User: The target is a PRC-barrel domain protein from an unclassified Jatrophihabitans: MDAADLTCELIGRDVLDAAGQRLGRVDSLYRDFDTPDLAFAAVAMIRRGWRRLVFVPLAGATLGEASVMLRCGALLARRAPQVRPGCGLPVEREADLYRHYDIAYRPRERGAARLLTVGQGKHRR

The starting binder is this nanobody, numbered sequentially along its chain: QVQLVESGGGLVQAGGSLRLSCAASGSSFRILQMGWYRQAPGKQRELVAAIIIGVSPSYADSVKGRFTLSRDNAKNTVYLQMNSLKPEDTAVYYCNVYSRRSYWGQGTQVTVSS

Backbone model:
Amino acid sequence: MDAADLTCELIGRDVLDAAGQRLGRVDSLYRDFDTPDLAFAAVAMIRRGWRRLVFVPLAGATLGEASVMLRCGALLARRAPQVRPGCGLPVEREADLYRHYDIAYRPRERGAARLLTVGQGKHRR
Amino acid sequence: QVQLVESGGGLVQAGGSLRLSCAASGSSFRILQMGWYRQAPGKQRELVAAIIIGVSPSYADSVKGRFTLSRDNAKNTVYLQMNSLKPEDTAVYYCNVYSRRSYWGQGTQVTVSS
């Protein structure tokens, strides 16, 4: 299985929390610098009338027929760091993201990003 | 079409171990997720462990630390190592494979005696 196949299957899927509550759709996918595995998805949702991308962990996620079910709950996900569409997560916000989900974080030297984009949809046209 | 071959179930005393395996085969398919669900009499089917290829595995809280999911991508095979088995683990265990849609095994009985 190559990364392009997984990316094609995940981008645009509905995202559900651990209890089946819908959060939004997968906009983009990220891996941690130290692993080839996907670590986070940016989930497109509406927050207070505005479109936002909310970062959620993919560890422990499962695929449903037309969805991705997360291990975390919707309340935790909705309080996670968010960015406007078209923006990546700024490097200085990475530590807050990892801490929010209780994931160990090691900053890279010279302010380099630890989260690397693996895929983002060309679906926005 | 995907064919699933499950094996490894059986009867074991509490505290014992079993290893389930599920091999997926077929033509023109790509596996995105593999895993195991279980169903005890009178209960709904529940996730035991599953893995999206390229993502860390998911485990039910009741089996964390006792069960380990592993896979052999070359053989399209997923394994469930079940240690420290308890009578409440008694159920029919179903292999589940996702490749554009879900495919399910016939199920294998695991019985844990006290």

How does it sit?

Model: Every structure and binding effect here is inferred by computation, not observed. In the nanobody's CDR1, Arg30 forms a salt bridge with target Asp5, Leu32 touches target Met1, Glu9 and Leu63, and Gln33 hydrogen-bonds to the backbone of that same Leu63. CDR2 follows target residues 58 to 63 and bonds to the backbone of target Leu38. Tyr98 in CDR3 reaches target Arg13, Leu63 and Glu65. This design is the first reference, and each candidate is compared with the best so far.

User: What does G54R+S58A do?

Model: It is predicted to be helpful, and becomes the reference. Binder Arg54 keeps the glycine's backbone bond with target Leu38 and adds a hydrogen bond to the backbone of target Met1. Binder Ala58 still rests against target Gly60 but loses the serine's hydrogen bond. The arginine's reach may outweigh that loss, though neither mutation is tested alone.

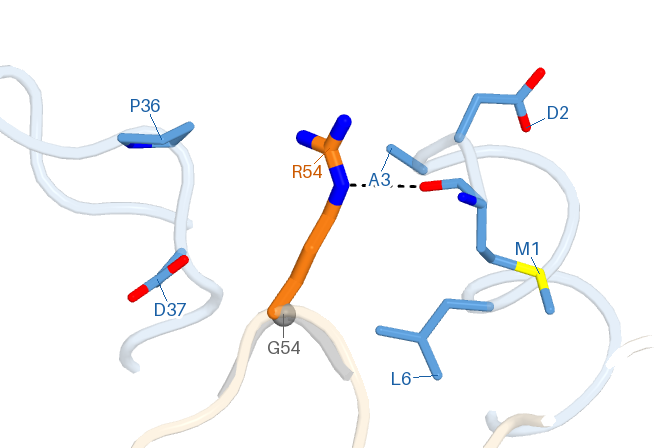
G54R near target Met1, Pro36 and Asp37, with the old side chain gray, the new one orange and target residues blue. Each close-up shows one of several predicted models, with close polar atoms joined by dashes; the discussion ignores those that don't recur across predictions.

User: And Q33L+R54W?

Model: This pair is predicted to be very harmful, and the model cannot place the nanobody reliably. Leucine cannot make binder Gln33's side-chain hydrogen bond to the target Leu63 backbone, while tryptophan replaces flexible Arg54 with rigid bulk. Either could be responsible.

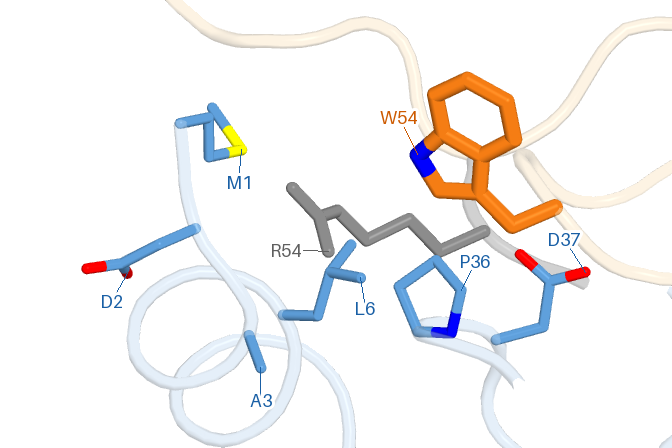
R54W near target Met1, Leu6, Pro36 and Asp37.

User: How does Y98G fare?

Model: Removing the ring is predicted to be helpful, so Gly98 is carried forward. Binder Tyr98 touches target Leu63 and hydrogen-bonds to target Arg13 and the Glu65 backbone, whereas glycine makes no lasting contact. Elsewhere, binder Leu32 gains target Leu10, and binder Arg100 approaches the similarly charged target Arg13. The contacts don't readily explain the gain; perhaps the ring hinders the surrounding fit.

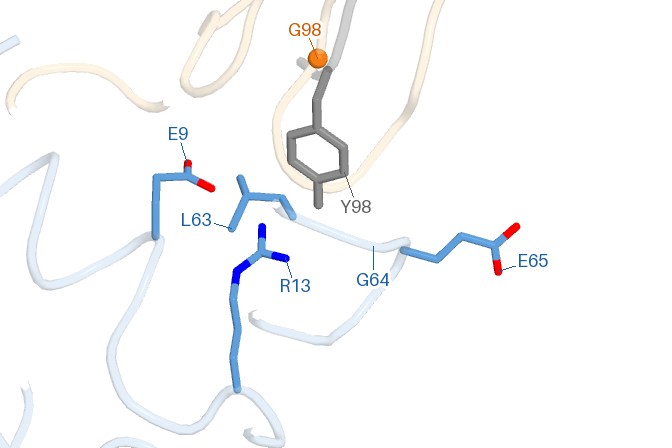
Y98G beside target Arg13, Leu63 and Glu65.

User: What about P57I+A58G?

Model: These CDR2 mutations are predicted to be severely harmful, leaving no dependable binding arrangement. In the reference, binder Pro57 grazes target Gly60 and Ala58 lies against it. Losing a proline and gaining a glycine both free the backbone, which may loosen this stretch of the nanobody.

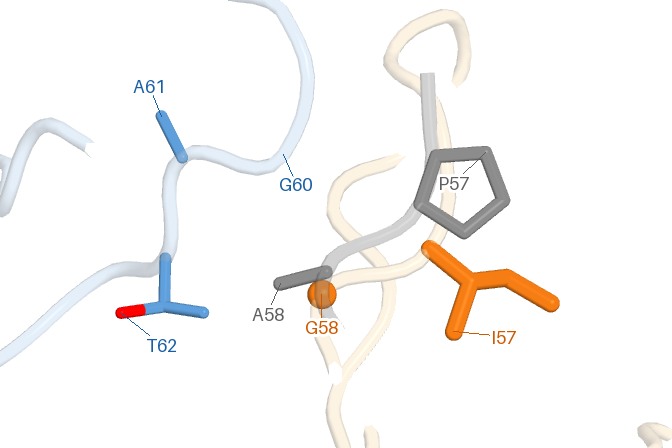
P57I and A58G near target Gly60, Ala61 and Thr62.

User: What happens with Q33R?

Model: On its own, it is predicted to be very harmful. Binder Arg33 still touches target Leu63, but the glutamine's hydrogen bond to that backbone and its contact with target Thr62 disappear. A new bond from binder Ser99 to target Glu9 does not compensate. The glutamine's amide seems closely matched to this strand.

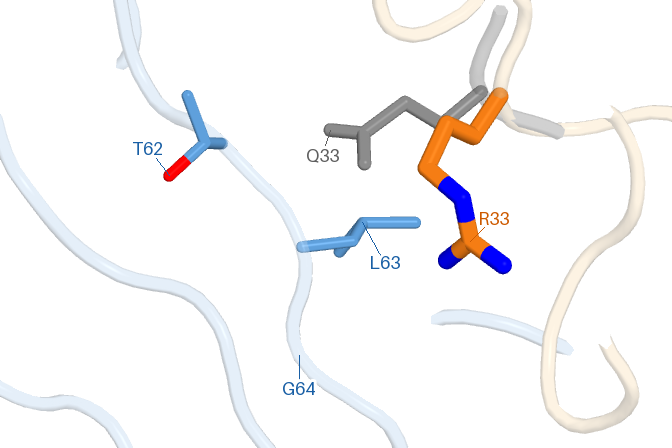
Q33R beside target Thr62, Leu63 and Gly64.

User: How about I52L+G98E?

Model: Together they are predicted to be helpful, and both enter the reference. Binder Leu52 keeps the isoleucine's contacts with target Thr62 and Leu63 but lets go of Ala61. Binder Glu98 lies against target Leu63, which glycine does not. Binder Val55 also shifts from target Leu58 to Gly60 and Ala61, and binder Arg30 gains target Leu6. Closer coverage of Leu63 may contribute, but the credit cannot be divided.

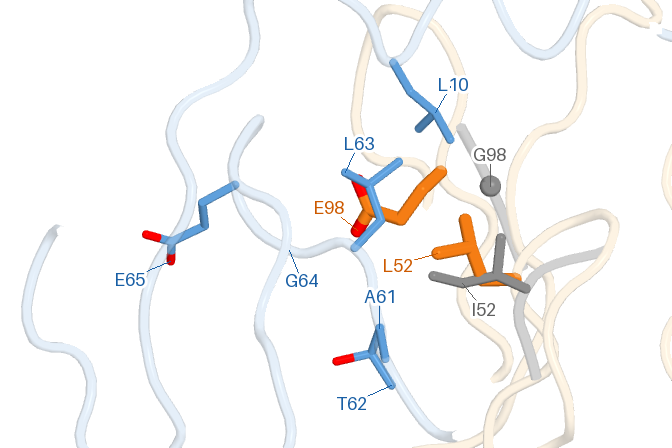
I52L and G98E around target Ala61, Thr62 and Leu63.

User: What is the effect of L32Y+A50Y?

Model: The two tyrosines are predicted to be strongly harmful, and no trustworthy complex emerges. In the reference, binder Leu32 sits among target Leu6, Glu9 and Leu63, and binder Ala50 just brushes target Thr62. Large rings may crowd either spot.

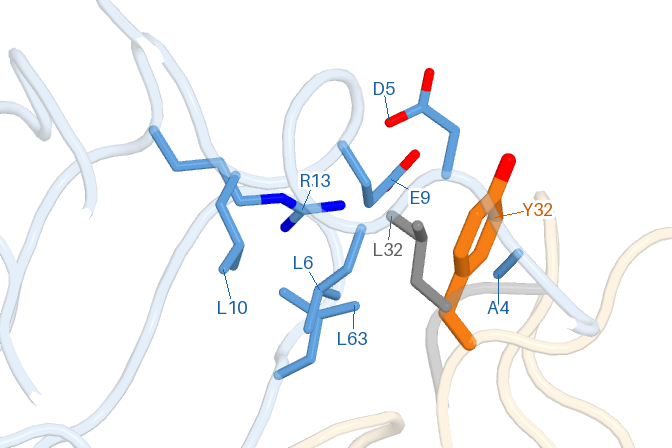
L32Y among target Leu6, Glu9, Leu10 and Leu63.

User: And R30V+S56I+E98S?

Model: That combination is predicted to be harmful. Binder Arg30, which in this reference touches target Leu6 and forms a salt bridge with Glu9, becomes a valine that hardly reaches Leu6. Binder Ser98 likewise only skims target Leu63. Binder Ile56, like the serine before it, bonds to the target Gly60 backbone, doing so through its own backbone. The shorter side chains at 30 and 98 plausibly cover too little.

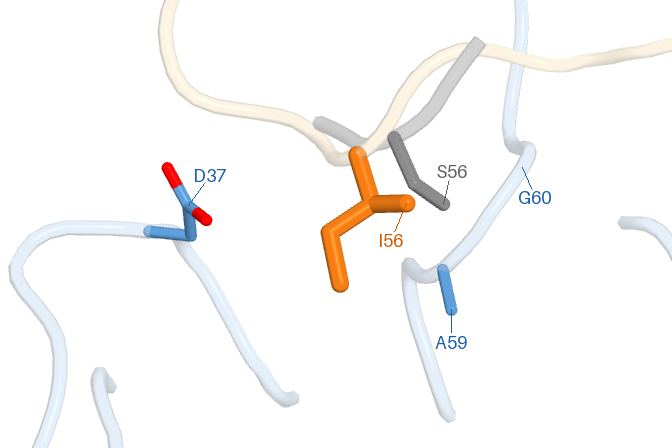
S56I near target Asp37, Ala59 and Gly60.

User: What comes of L32F+R54L?

Model: It is predicted to be harmful. Binder Phe32 keeps the leucine's partners and adds target Met1 and Asp5. In the reference, binder Arg54 lies against target Leu38 and Val118 and hydrogen-bonds to the Pro36 backbone, despite the positive target Arg31 nearby. Leu54 keeps only the backbone bond with Leu38 and turns toward target Ala3 and Leu6. Losing the arginine's hold may be the cost, although the ring could also disturb the fit.

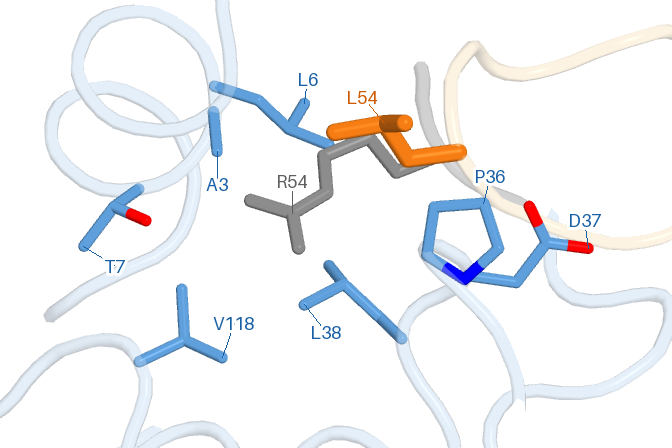
R54L among target Ala3, Leu6, Pro36, Leu38 and Val118.

User: Where does R30Q+P57Q land?

Model: This candidate is predicted to be harmful. Binder Gln30 gives up the arginine's contact with target Leu6 and salt bridge with Glu9, making only faint contact with Met1 and Asp5. Binder Gln57 grazes target Gly60 much as proline does, while binder Ile53 loses target Leu6. A looser hold on the target helix is a plausible cause.

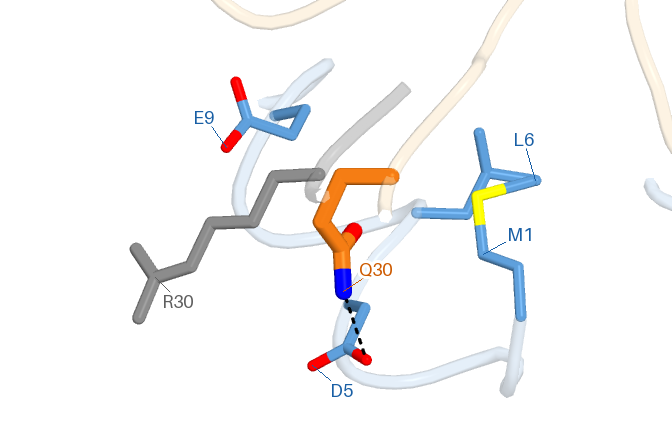
R30Q near target Met1, Asp5, Leu6 and Glu9.

User: What about R30F+S56N+A58S?

Model: The trio is predicted to be helpful and becomes the reference. Binder Phe30 loses the salt bridge but lies against both target Leu6 and Glu9, suggesting that covering this helix matters more than charge. Binder Asn56 retains a hydrogen bond to the target Gly60 backbone and adds contact with Ala59. The restored binder Ser58 hydrogen-bonds to that backbone and to target Arg71, which alanine's side chain cannot do. Any of these may contribute.

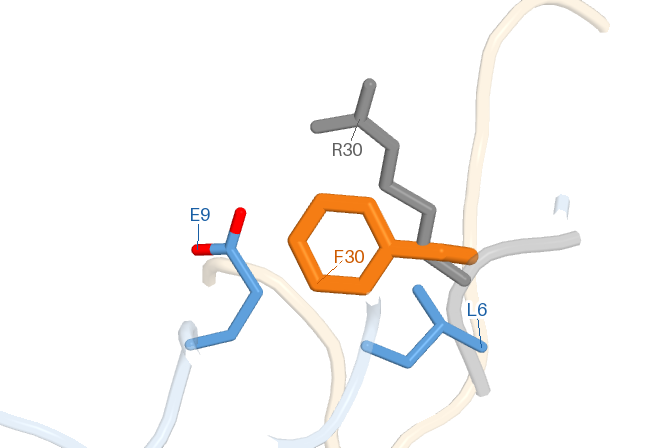
R30F against target Leu6 and Glu9.

User: How does R54I+S99W do?

Model: The pair is predicted to be very harmful, with the nanobody's position left unresolved. Isoleucine lacks the length and hydrogen-bond donors with which binder Arg54 spans target Thr7, Pro36, Leu38 and Val118. Binder Ser99 bonds through its backbone to target Arg13, and tryptophan might crowd that approach. The two effects cannot be separated.

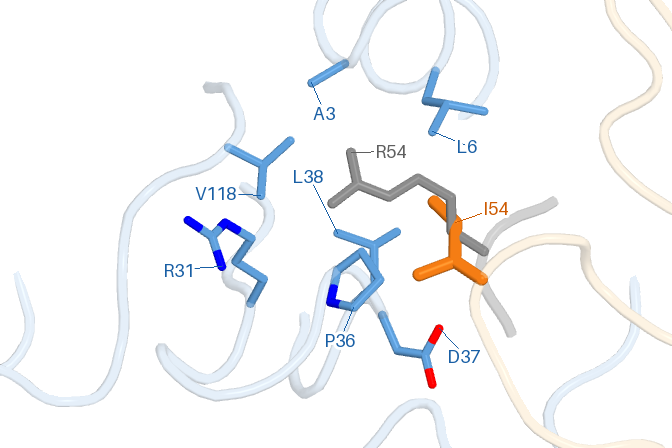
R54I near target Arg31, Pro36, Leu38 and Val118.

User: And Q33N?

Model: This mutation is predicted to be severely harmful, and the model finds no reliable placement. Asparagine has the same amide as binder Gln33 but is one carbon shorter. It may fall short of the target Leu63 backbone and lose contact with Thr62. Along with Q33R, this suggests that both length and end group matter.

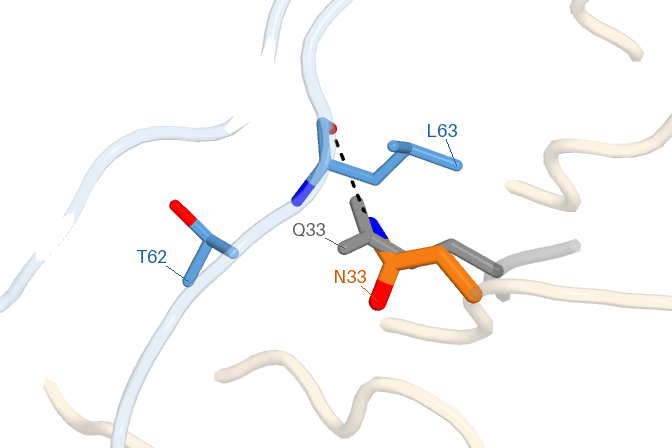
Q33N beside target Thr62 and Leu63.

User: What does E98K do?

Model: Reversing the charge is predicted to be harmless, with about the same result, so the reference keeps Glu98. Binder Lys98 still touches target Leu63, adds Gly64 and forms a salt bridge with Glu65, while binder Ser58 loses its bond to target Arg71. The gains and loss may cancel, or charge may matter little here.

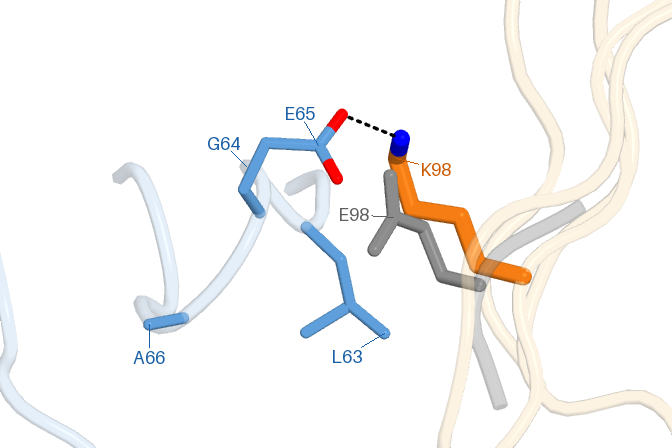
E98K beside target Leu63, Gly64 and Glu65.

User: How about F30Y+L52W?

Model: These mutations are predicted to be very harmful. Binder Tyr30 keeps the phenylalanine's contacts and adds a hydrogen bond to target Glu9. Binder Trp52 reaches beyond the leucine's partners to target Leu10, Leu38, Leu58 and Val68, and bonds to the Ala61 backbone. However, binder Val55 and Asn56 lose their hold on target Gly60, and Asn56 also loses Ala59. The large ring may push CDR2 out of place, though it is not tested alone.

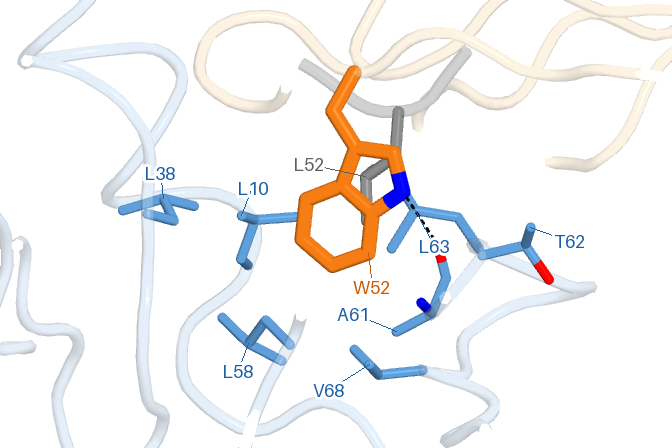
L52W among target Leu10, Leu38, Leu58, Ala61, Leu63 and Val68.

User: And L32I+I53V?

Model: The pair is predicted to be strongly harmful. Binder Ile32 trades target Leu6 for Leu10, and binder Val53 trades Leu6 for Met1. Binder Phe30 also leaves Leu6, and binder Arg54 moves toward it, losing side-chain contact with target Leu38. Hydrophobic character is preserved, so exact shape around Leu6 probably matters.

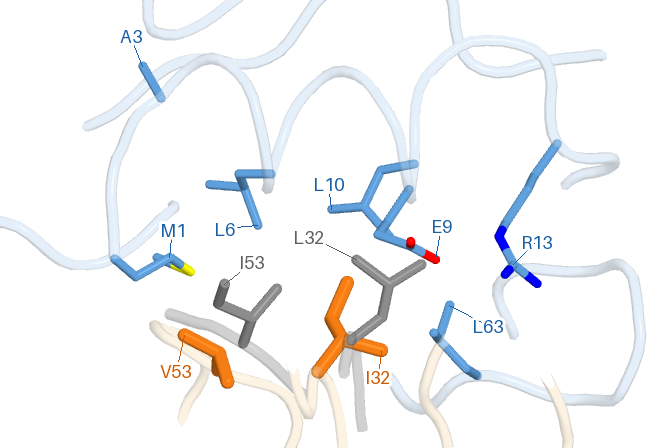
L32I and I53V near target Met1, Leu6, Leu10 and Leu63.

User: Which design comes out best overall?

Model: The one made by R30F+S56N+A58S, which is predicted to bind far better than the start and has a confidently modelled interface. Its net mutations are R30F+I52L+G54R+S56N+Y98E, with Ser58 back as it began.

Its sequence is: QVQLVESGGGLVQAGGSLRLSCAASGSSFFILQMGWYRQAPGKQRELVAAILIRVNPSYADSVKGRFTLSRDNAKNTVYLQMNSLKPEDTAVYYCNVESRRSYWGQGTQVTVSS

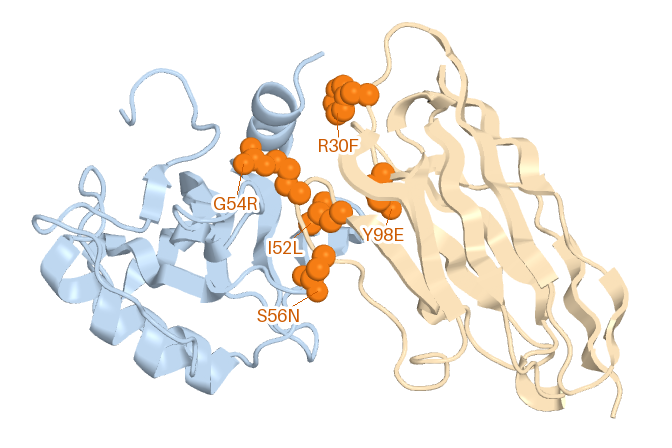
The whole final complex, with the target pale blue, the binder pale orange and side chains that differ from the start as orange spheres.

User: What does this target want from a binder?

Model: The predictions favor well-fitted hydrophobic side chains alongside hydrogen bonds to the target's backbone. Binder Phe30, Leu32 and Ile53 cover target Leu6, while binder Leu32 and Leu52 meet target Leu63. Glutamine at binder position 33, which bonds to the Leu63 backbone, has the clearest support, since both single replacements are predicted to be very harmful.

At binder position 54, the predictions favor a long, hydrogen-bonding arginine reaching target Pro36 and Leu38. Small polar residues at binder 56 and 58 suit the target Gly60 backbone, and binder 98 accepts either glutamate or lysine against target Leu63.

They disfavor tyrosine at binder 98 and, with less certainty because the mutations come in combinations, large rings at 32, 50, 52 or 99, valine or glutamine at 30, hydrophobic replacements at 54, and loss of Pro57. Above all, they warn against adding contacts at the expense of the existing fit around target Leu6, Gly60 and Leu63.